# Editing a nanobody against a cytochrome c domain-containing protein

Our target was a cytochrome c domain-containing protein: MLCLSMVVILFACNGRDENKASGTDGWLKGDENQKLETIAKQLRGFDMAMVETGYRYQELYWAGKDENWEYASYQAEKIKVAIENGLERRPKRAESAQNFLNVALPEIDRAIASKDTAQFTQAFAALTANCLACHALEKVAYVTVKTPVERQSPVRK

The starting nanobody, numbered sequentially along its chain: EVQLVESGGRLVRTGGSLRLSCAASGRTFIIQMMGWFRQAPGKEREVVAAIRWFSGSAWHADFVKGRFTISRDNAKNTVYLQMNSLKPEDTAVYYCAAVTQDPRTGEFKMYWGQGTQVTVSS

The two are predicted to dock like this:
Amino acid sequence: MLCLSMVVILFACNGRDENKASGTDGWLKGDENQKLETIAKQLRGFDMAMVETGYRYQELYWAGKDENWEYASYQAEKIKVAIENGLERRPKRAESAQNFLNVALPEIDRAIASKDTAQFTQAFAALTANCLACHALEKVAYVTVKTPVERQSPVRK
Amino acid sequence: EVQLVESGGRLVRTGGSLRLSCAASGRTFIIQMMGWFRQAPGKEREVVAAIRWFSGSAWHADFVKGRFTISRDNAKNTVYLQMNSLKPEDTAVYYCAAVTQDPRTGEFKMYWGQGTQVTVSS
Repeated sequence: MLCLSMVVILFACNGRDENKASGTDGWLKGDENQKLETIAKQLRGFDMAMVETGYRYQELYWAGKDENWEYASYQAEKIKVAIENGLERRPKRAESAQNFLNVALPEIDRAIASKDTAQFTQAFAALTANCLACHALEKVAYVTVKTPVERQSPVRK
Repeated sequence: EVQLVESGGRLVRTGGSLRLSCAASGRTFIIQMMGWFRQAPGKEREVVAAIRWFSGSAWHADFVKGRFTISRDNAKNTVYLQMNSLKPEDTAVYYCAAVTQDPRTGEFKMYWGQGTQVTVSS
């Protein structure tokens, strides 16, 4: 009876010593929770979602200009995914993103489905306006947005 | 360089109605979107409704859906908020906002009005 109780206590106390460093050259150190915390910090927050969104925003613009509607649809979907993943990491941003997710993205999806460049141009301007609205609500209004002027990738139609 | 002037805020009784207006003026701008925000004492500013300028597509926050309606008059550069079935929790300063685009540079900018007080009494 007492020996079984002592073995269980000792086993529970030694559980933390099973920490193997992980990753290239052991850069993930500590126990499982510490490793997860390090990984979570490396993933960052909504700012990384904005980096991805910024690239895809430019590609979406040029896809519409090229009338490459399948590529435009691909980029619009990936923008949605980027924002949703960022909101999962920073749920306090969700209210600010509601108009972007629930109005602007559906409008550009409809414009893409129409294959009408005039509708796409108007929907893209509305999407851009929603970027500024969210930035103002999040007190980063100095992050201004401009319609793309130069192509940044080799993708063409 | 763009100015937004709100009007129409006042004291009304619970269940009453009110219409807010906001006119945009200035030089060298294209309105892309206008909207209404509100801020009650001790609370964060929140979006109430927004309207795409050219299409007229409107969005309303869930807490006002069915009670408030945003609309616009393109010729007057004016956005409206029709507020029906008002409740004490609708008491706030209501701000007009516009997102504009400079037609020469393509730059987008956001402008705010100074706000209009809406007070809903029991």

Every structure and effect you will meet here was predicted by computer, and none was measured.

## Trial 1: Gln101→Glu

Let's begin in the binder's CDR3, where Gln101 only grazed the target's Thr147. What Gln101→Glu did, basically, was leave predicted binding as it was. Glutamate just brushed target Ala125 and Thr147, probably too lightly to matter. The starting design remained the current lead.

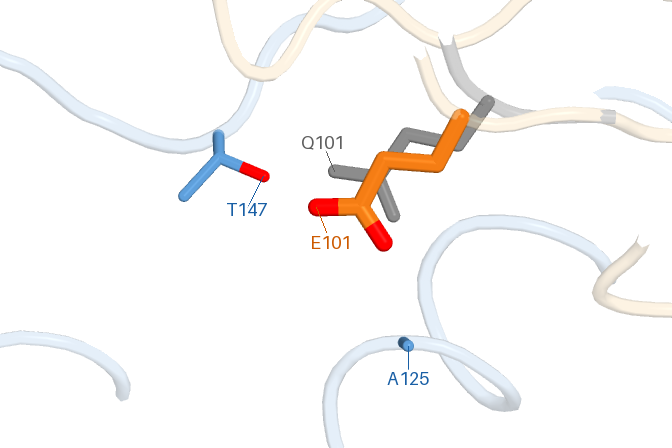
Gln101→Glu near Ala125 and Thr147, with the old side chain gray, the new one orange and target residues blue. Here and below, any dashes link polar atoms that lie close in one sampled model; some don't hold up in repeat predictions, and the text doesn't count them.

## Trial 2: Val99→Leu

In the same loop, Val99 rested against the target's Ala129 and Leu132. Val99→Leu yielded a binder predicted to grip far less firmly than the current lead. No reliable binding arrangement emerged; perhaps the longer side chain lacked room.

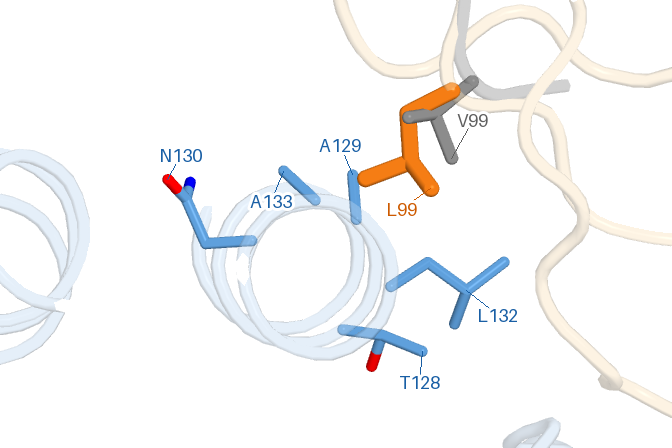
Val99→Leu, overlaid on the earlier design's pose, beside target Ala129 and Leu132.

## Trial 3: Phe108→Val

Phe108, also in CDR3, covered target Ala125, Thr128, Ala129 and Leu132, and shared a backbone hydrogen bond with target Val145. In the Phe108→Val variant, predicted recognition was much poorer. The binder could not be placed with confidence, and valine was plausibly too small to span that patch.

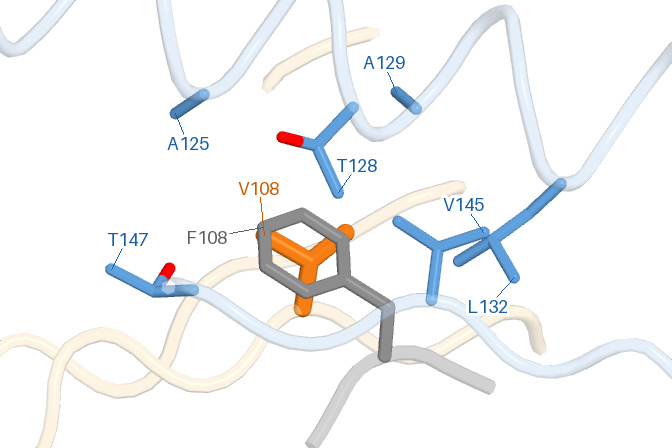
Phe108→Val with target Ala125, Thr128, Ala129 and Leu132.

## Trial 4: Gln32→Tyr

Over in CDR1, Gln32 lightly touched the target's Ala125 and Ala129. What Gln32→Tyr did was reduce predicted binding. The modelled complex was uncertain, so we can only guess that the rigid ring fitted poorly.

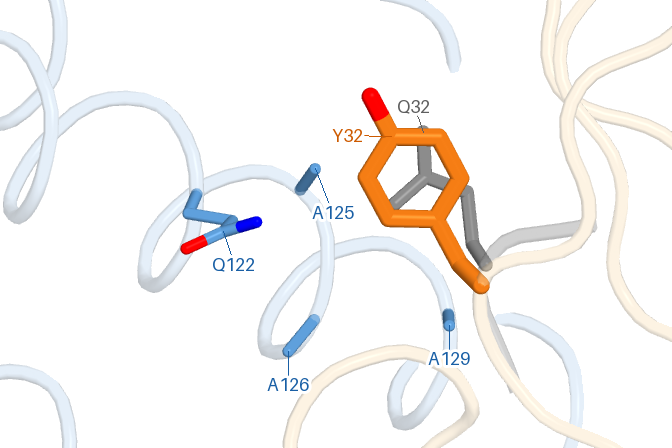
Gln32→Tyr with target Gln122, Ala125 and Ala129.

## Trial 5: Gln32→Asn

How about a shorter amide beside those same target alanines? Gln32→Asn gave a binder expected to hold less firmly than the current lead, again without a dependable structure. Since both larger and smaller replacements lost ground, glutamine's reach and flexibility may have mattered.

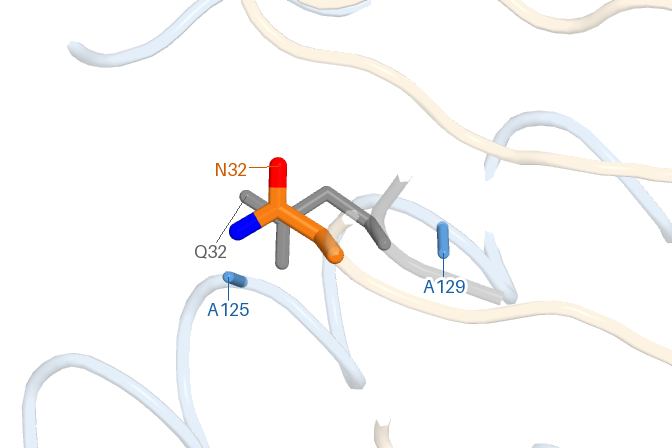
Gln32→Asn with target Ala125 and Ala129.

## Trial 6: Met33→His

Next door, the binder's Met33 lay against target Ala129 and Asn130. With Met33→His, modelled recognition was far poorer. There were no trustworthy contacts to inspect, but a polar ring was probably a poor substitute for a pliable, greasy chain.

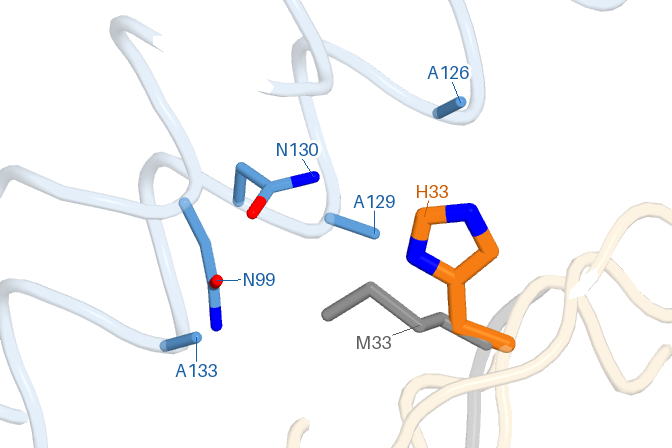
Met33→His with target Ala129 and Asn130.

## Trial 7: Val99→Phe

Back to the binder's Val99, on target Ala129 and Leu132. What Val99→Phe did was cut predicted binding sharply. No convincing complex appeared, and as with leucine, crowding was a reasonable suspicion.

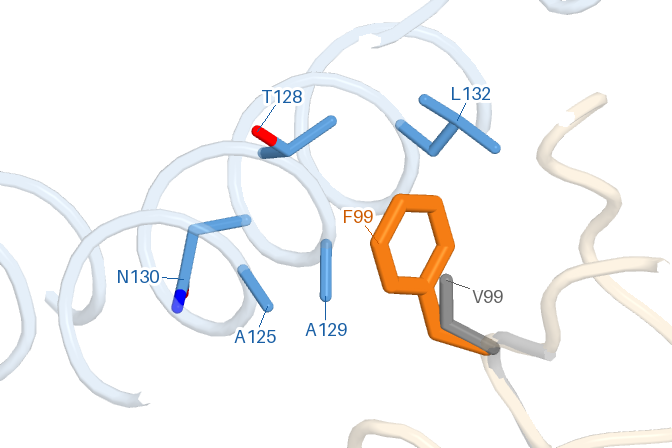
Val99→Phe, overlaid on the earlier design's pose, beside target Ala129 and Leu132.

## Trial 8: Val99→Thr

Val99→Thr kept the branched shape that had met target Ala129 and Leu132, trading a methyl for a hydroxyl. It yielded a far weaker predicted grip than the current lead's. The binder's placement was unresolved, but size could hardly explain this one. Together, the edits here suggested a need for something both compact and nonpolar.

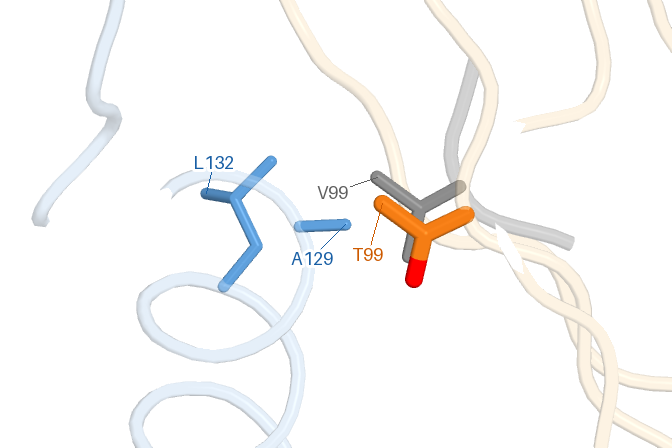
Val99→Thr with target Ala129 and Leu132.

## Trial 9: Gly106→Asp

Further along CDR3, Gly106 skimmed Lys146 and Thr147 in a target loop. In the Gly106→Asp variant, predicted recognition was intact. Aspartate leaned on target Thr147, apparently adding little, so the starting design was still the current lead.

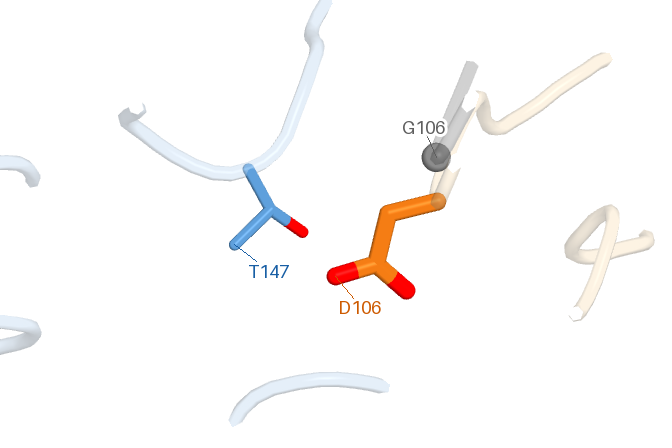
Gly106→Asp with target Thr147.

## Trial 10: Ala50→Gln

Now to CDR2, where Ala50 scarcely reached the target's Asn99. What Ala50→Gln did was boost predicted binding, and by a lot. Glutamine pressed against that asparagine and hydrogen-bonded to it. The longer side chain seemingly bridged a gap to a polar partner, outweighing the loss of binder Phe108's contact with target Ala129. This became the current lead.

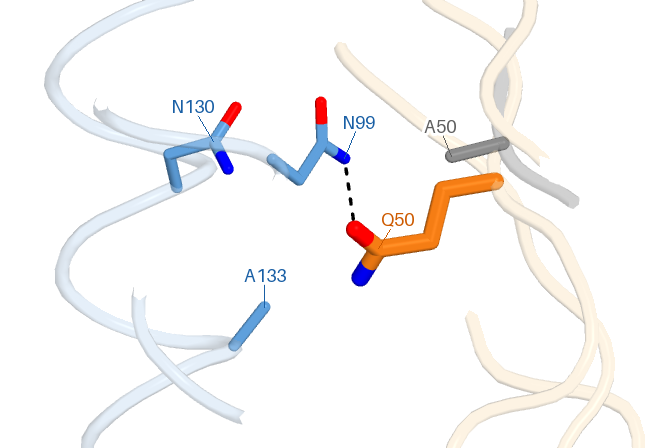
Ala50→Gln with target Asn99, Asn130 and Ala133.

## Trial 11: Ser57→Arg

With Gln50 carried forward, CDR2's Ser57 made only glancing contact with target Val103 and Glu107. Ser57→Arg yielded a binder predicted to grip about as firmly as the current lead. The arginine sat near the target's Arg110, another positive charge. Meanwhile, binder Arg52 left target Val103 and Ala104 and moved its hydrogen bond from the target backbone at Ala126 to Gln122. These shifts did not readily explain the unchanged outcome, and the edit was not kept.

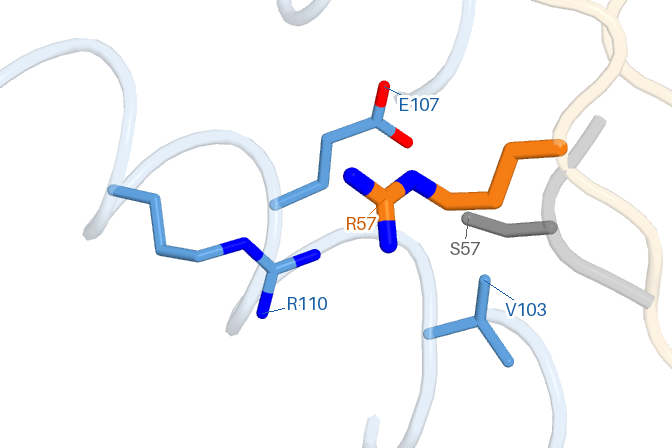
Ser57→Arg with target Val103, Glu107 and Arg110.

## Trial 12: Ser55→Arg

Nearby, the binder's Ser55 hydrogen-bonded to target Glu107. In the Ser55→Arg variant, computed recognition was poorer. You might have expected a salt bridge, but arginine lost the glutamate and merely brushed target Gln119. Binder Met33 and Arg52 also shed some packing, and new contacts elsewhere apparently failed to compensate.

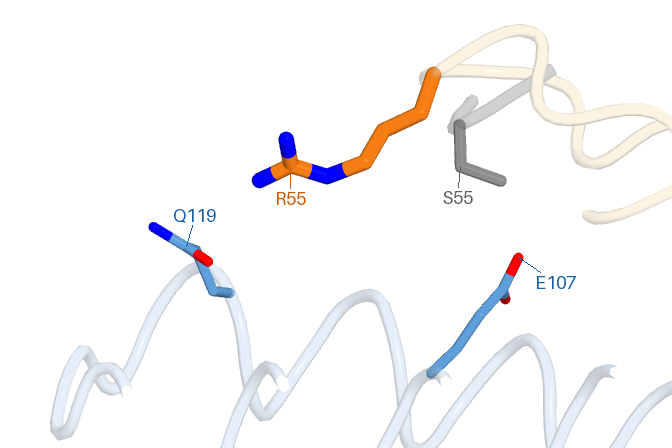
Ser55→Arg with target Glu107 and Gln119.

## Trial 13: Met33→Leu

Let's return to CDR1's Met33, against target Ala129 and Asn130. What Met33→Leu did was strengthen predicted binding. Leucine kept both partners, and binder Gln32 gained a hydrogen bond to target Gln122, though binder Arg52 lost its bond to target Ala126 and binder Met110 came off target Leu132. Nonpolar, unlike histidine, and less floppy than methionine, leucine may have steadied the loop. It joined Gln50 in the current lead.

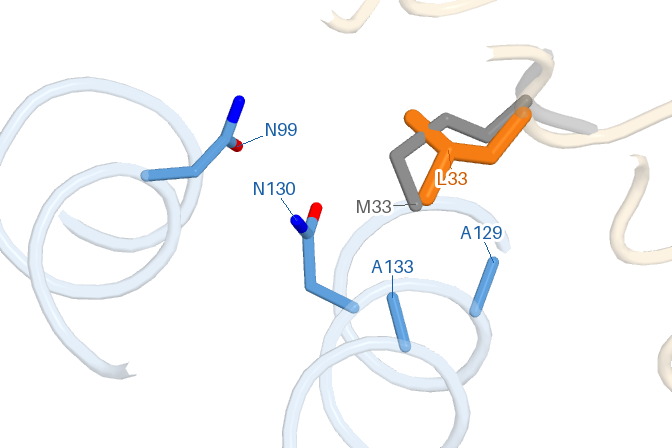
Met33→Leu with target Ala129 and Asn130.

## Trial 14: Phe54→Thr

In CDR2, Phe54 rested on the target's Gln122. Phe54→Thr produced a binder expected to hold less firmly than the current lead. Threonine still contacted that glutamine, but the hydrogen bond from binder Gln32 disappeared. Perhaps the ring had helped position the target's side chain.

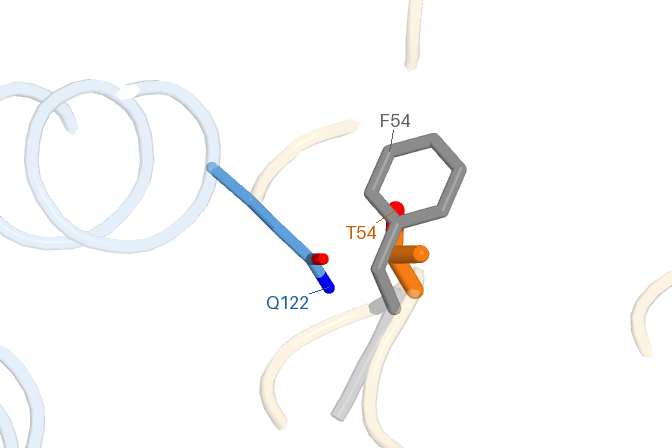
Phe54→Thr with target Gln122.

## Trial 15: Phe108→Tyr

By now the binder's Phe108 covered target Ala125, Thr128 and Leu132. With Phe108→Tyr, predicted recognition was essentially unchanged. Tyrosine kept that packing, and CDR3 gained hydrogen bonds to target Val145 and Thr147, while binder Gln32 lost its bond to target Gln122. Gains and losses may have cancelled, and phenylalanine stayed.

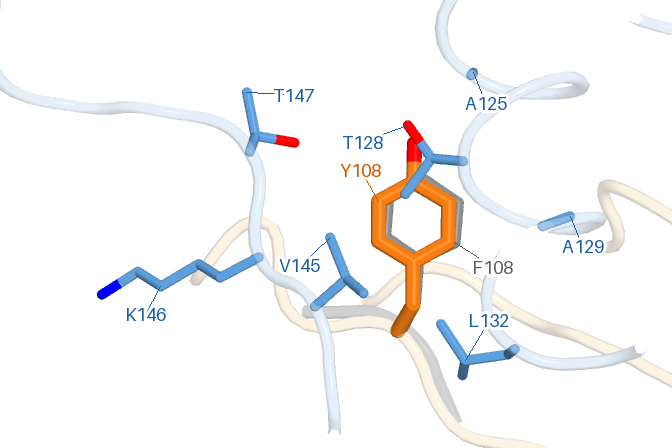
Phe108→Tyr with target Ala125, Thr128, Leu132 and Val145.

## Trial 16: Phe108→Glu

Phe108→Glu swapped that same ring, over target Ala125, Thr128 and Leu132, for an acid. What it did was reduce predicted binding severely, leaving no credible bound structure. A charge probably suited this largely nonpolar patch badly, and the valine and tyrosine results likewise pointed to a need for a ring.

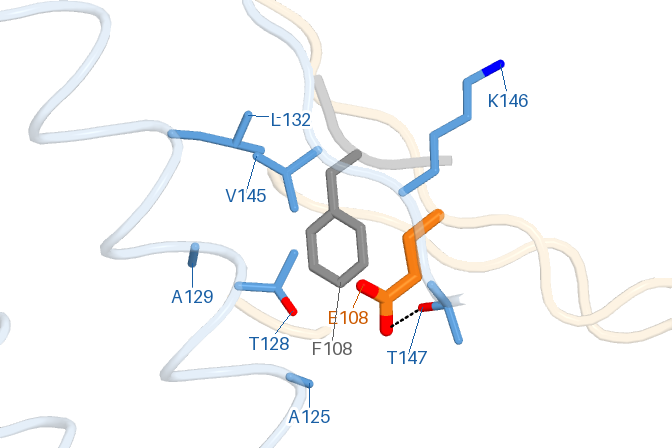
Phe108→Glu with target Ala125, Thr128 and Leu132.

## Met33→Leu/Ala50→Gln

The best design overall carried Met33→Leu/Ala50→Gln, had a confidently modelled interface and was predicted to bind far better than the start: EVQLVESGGRLVRTGGSLRLSCAASGRTFIIQLMGWFRQAPGKEREVVAQIRWFSGSAWHADFVKGRFTISRDNAKNTVYLQMNSLKPEDTAVYYCAAVTQDPRTGEFKMYWGQGTQVTVSS

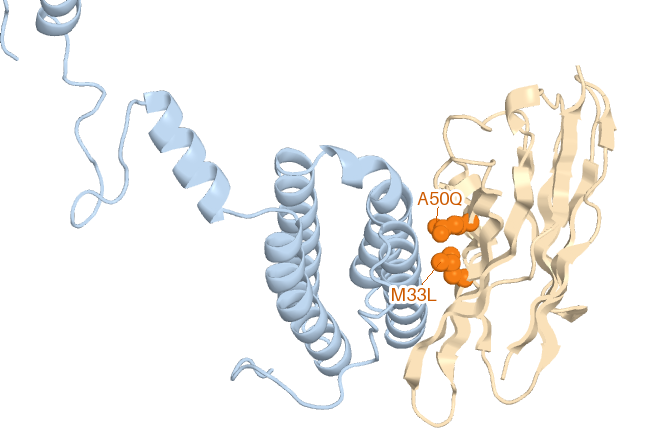
The whole complex, target pale blue and binder pale orange, with the Met33→Leu/Ala50→Gln side chains as orange spheres.

So what did this target want? Against its helix from Ala125 to Leu137, the predictions favored well-fitted nonpolar binder residues: leucine at 33, valine at 99 and an aromatic ring at 108. The binder's Phe37, Val47 and Met110 extended that surface, although none was edited.

Around this core, they favored polar groups with suitable reach: binder Gln50 to target Asn99, binder Ser55 to target Glu107, and binder Gln32, alongside the ring of Phe54, to target Gln122. Also untested were binder Arg52, salt-bridged to target Glu107, and binder Trp59, lying on target Gln98, Asn99 and Val103.

What to avoid, going by the predictions, was extra bulk or polarity at binder position 99, histidine at 33, tyrosine or asparagine at 32, arginine at 55, and losing the ring at 54 or 108.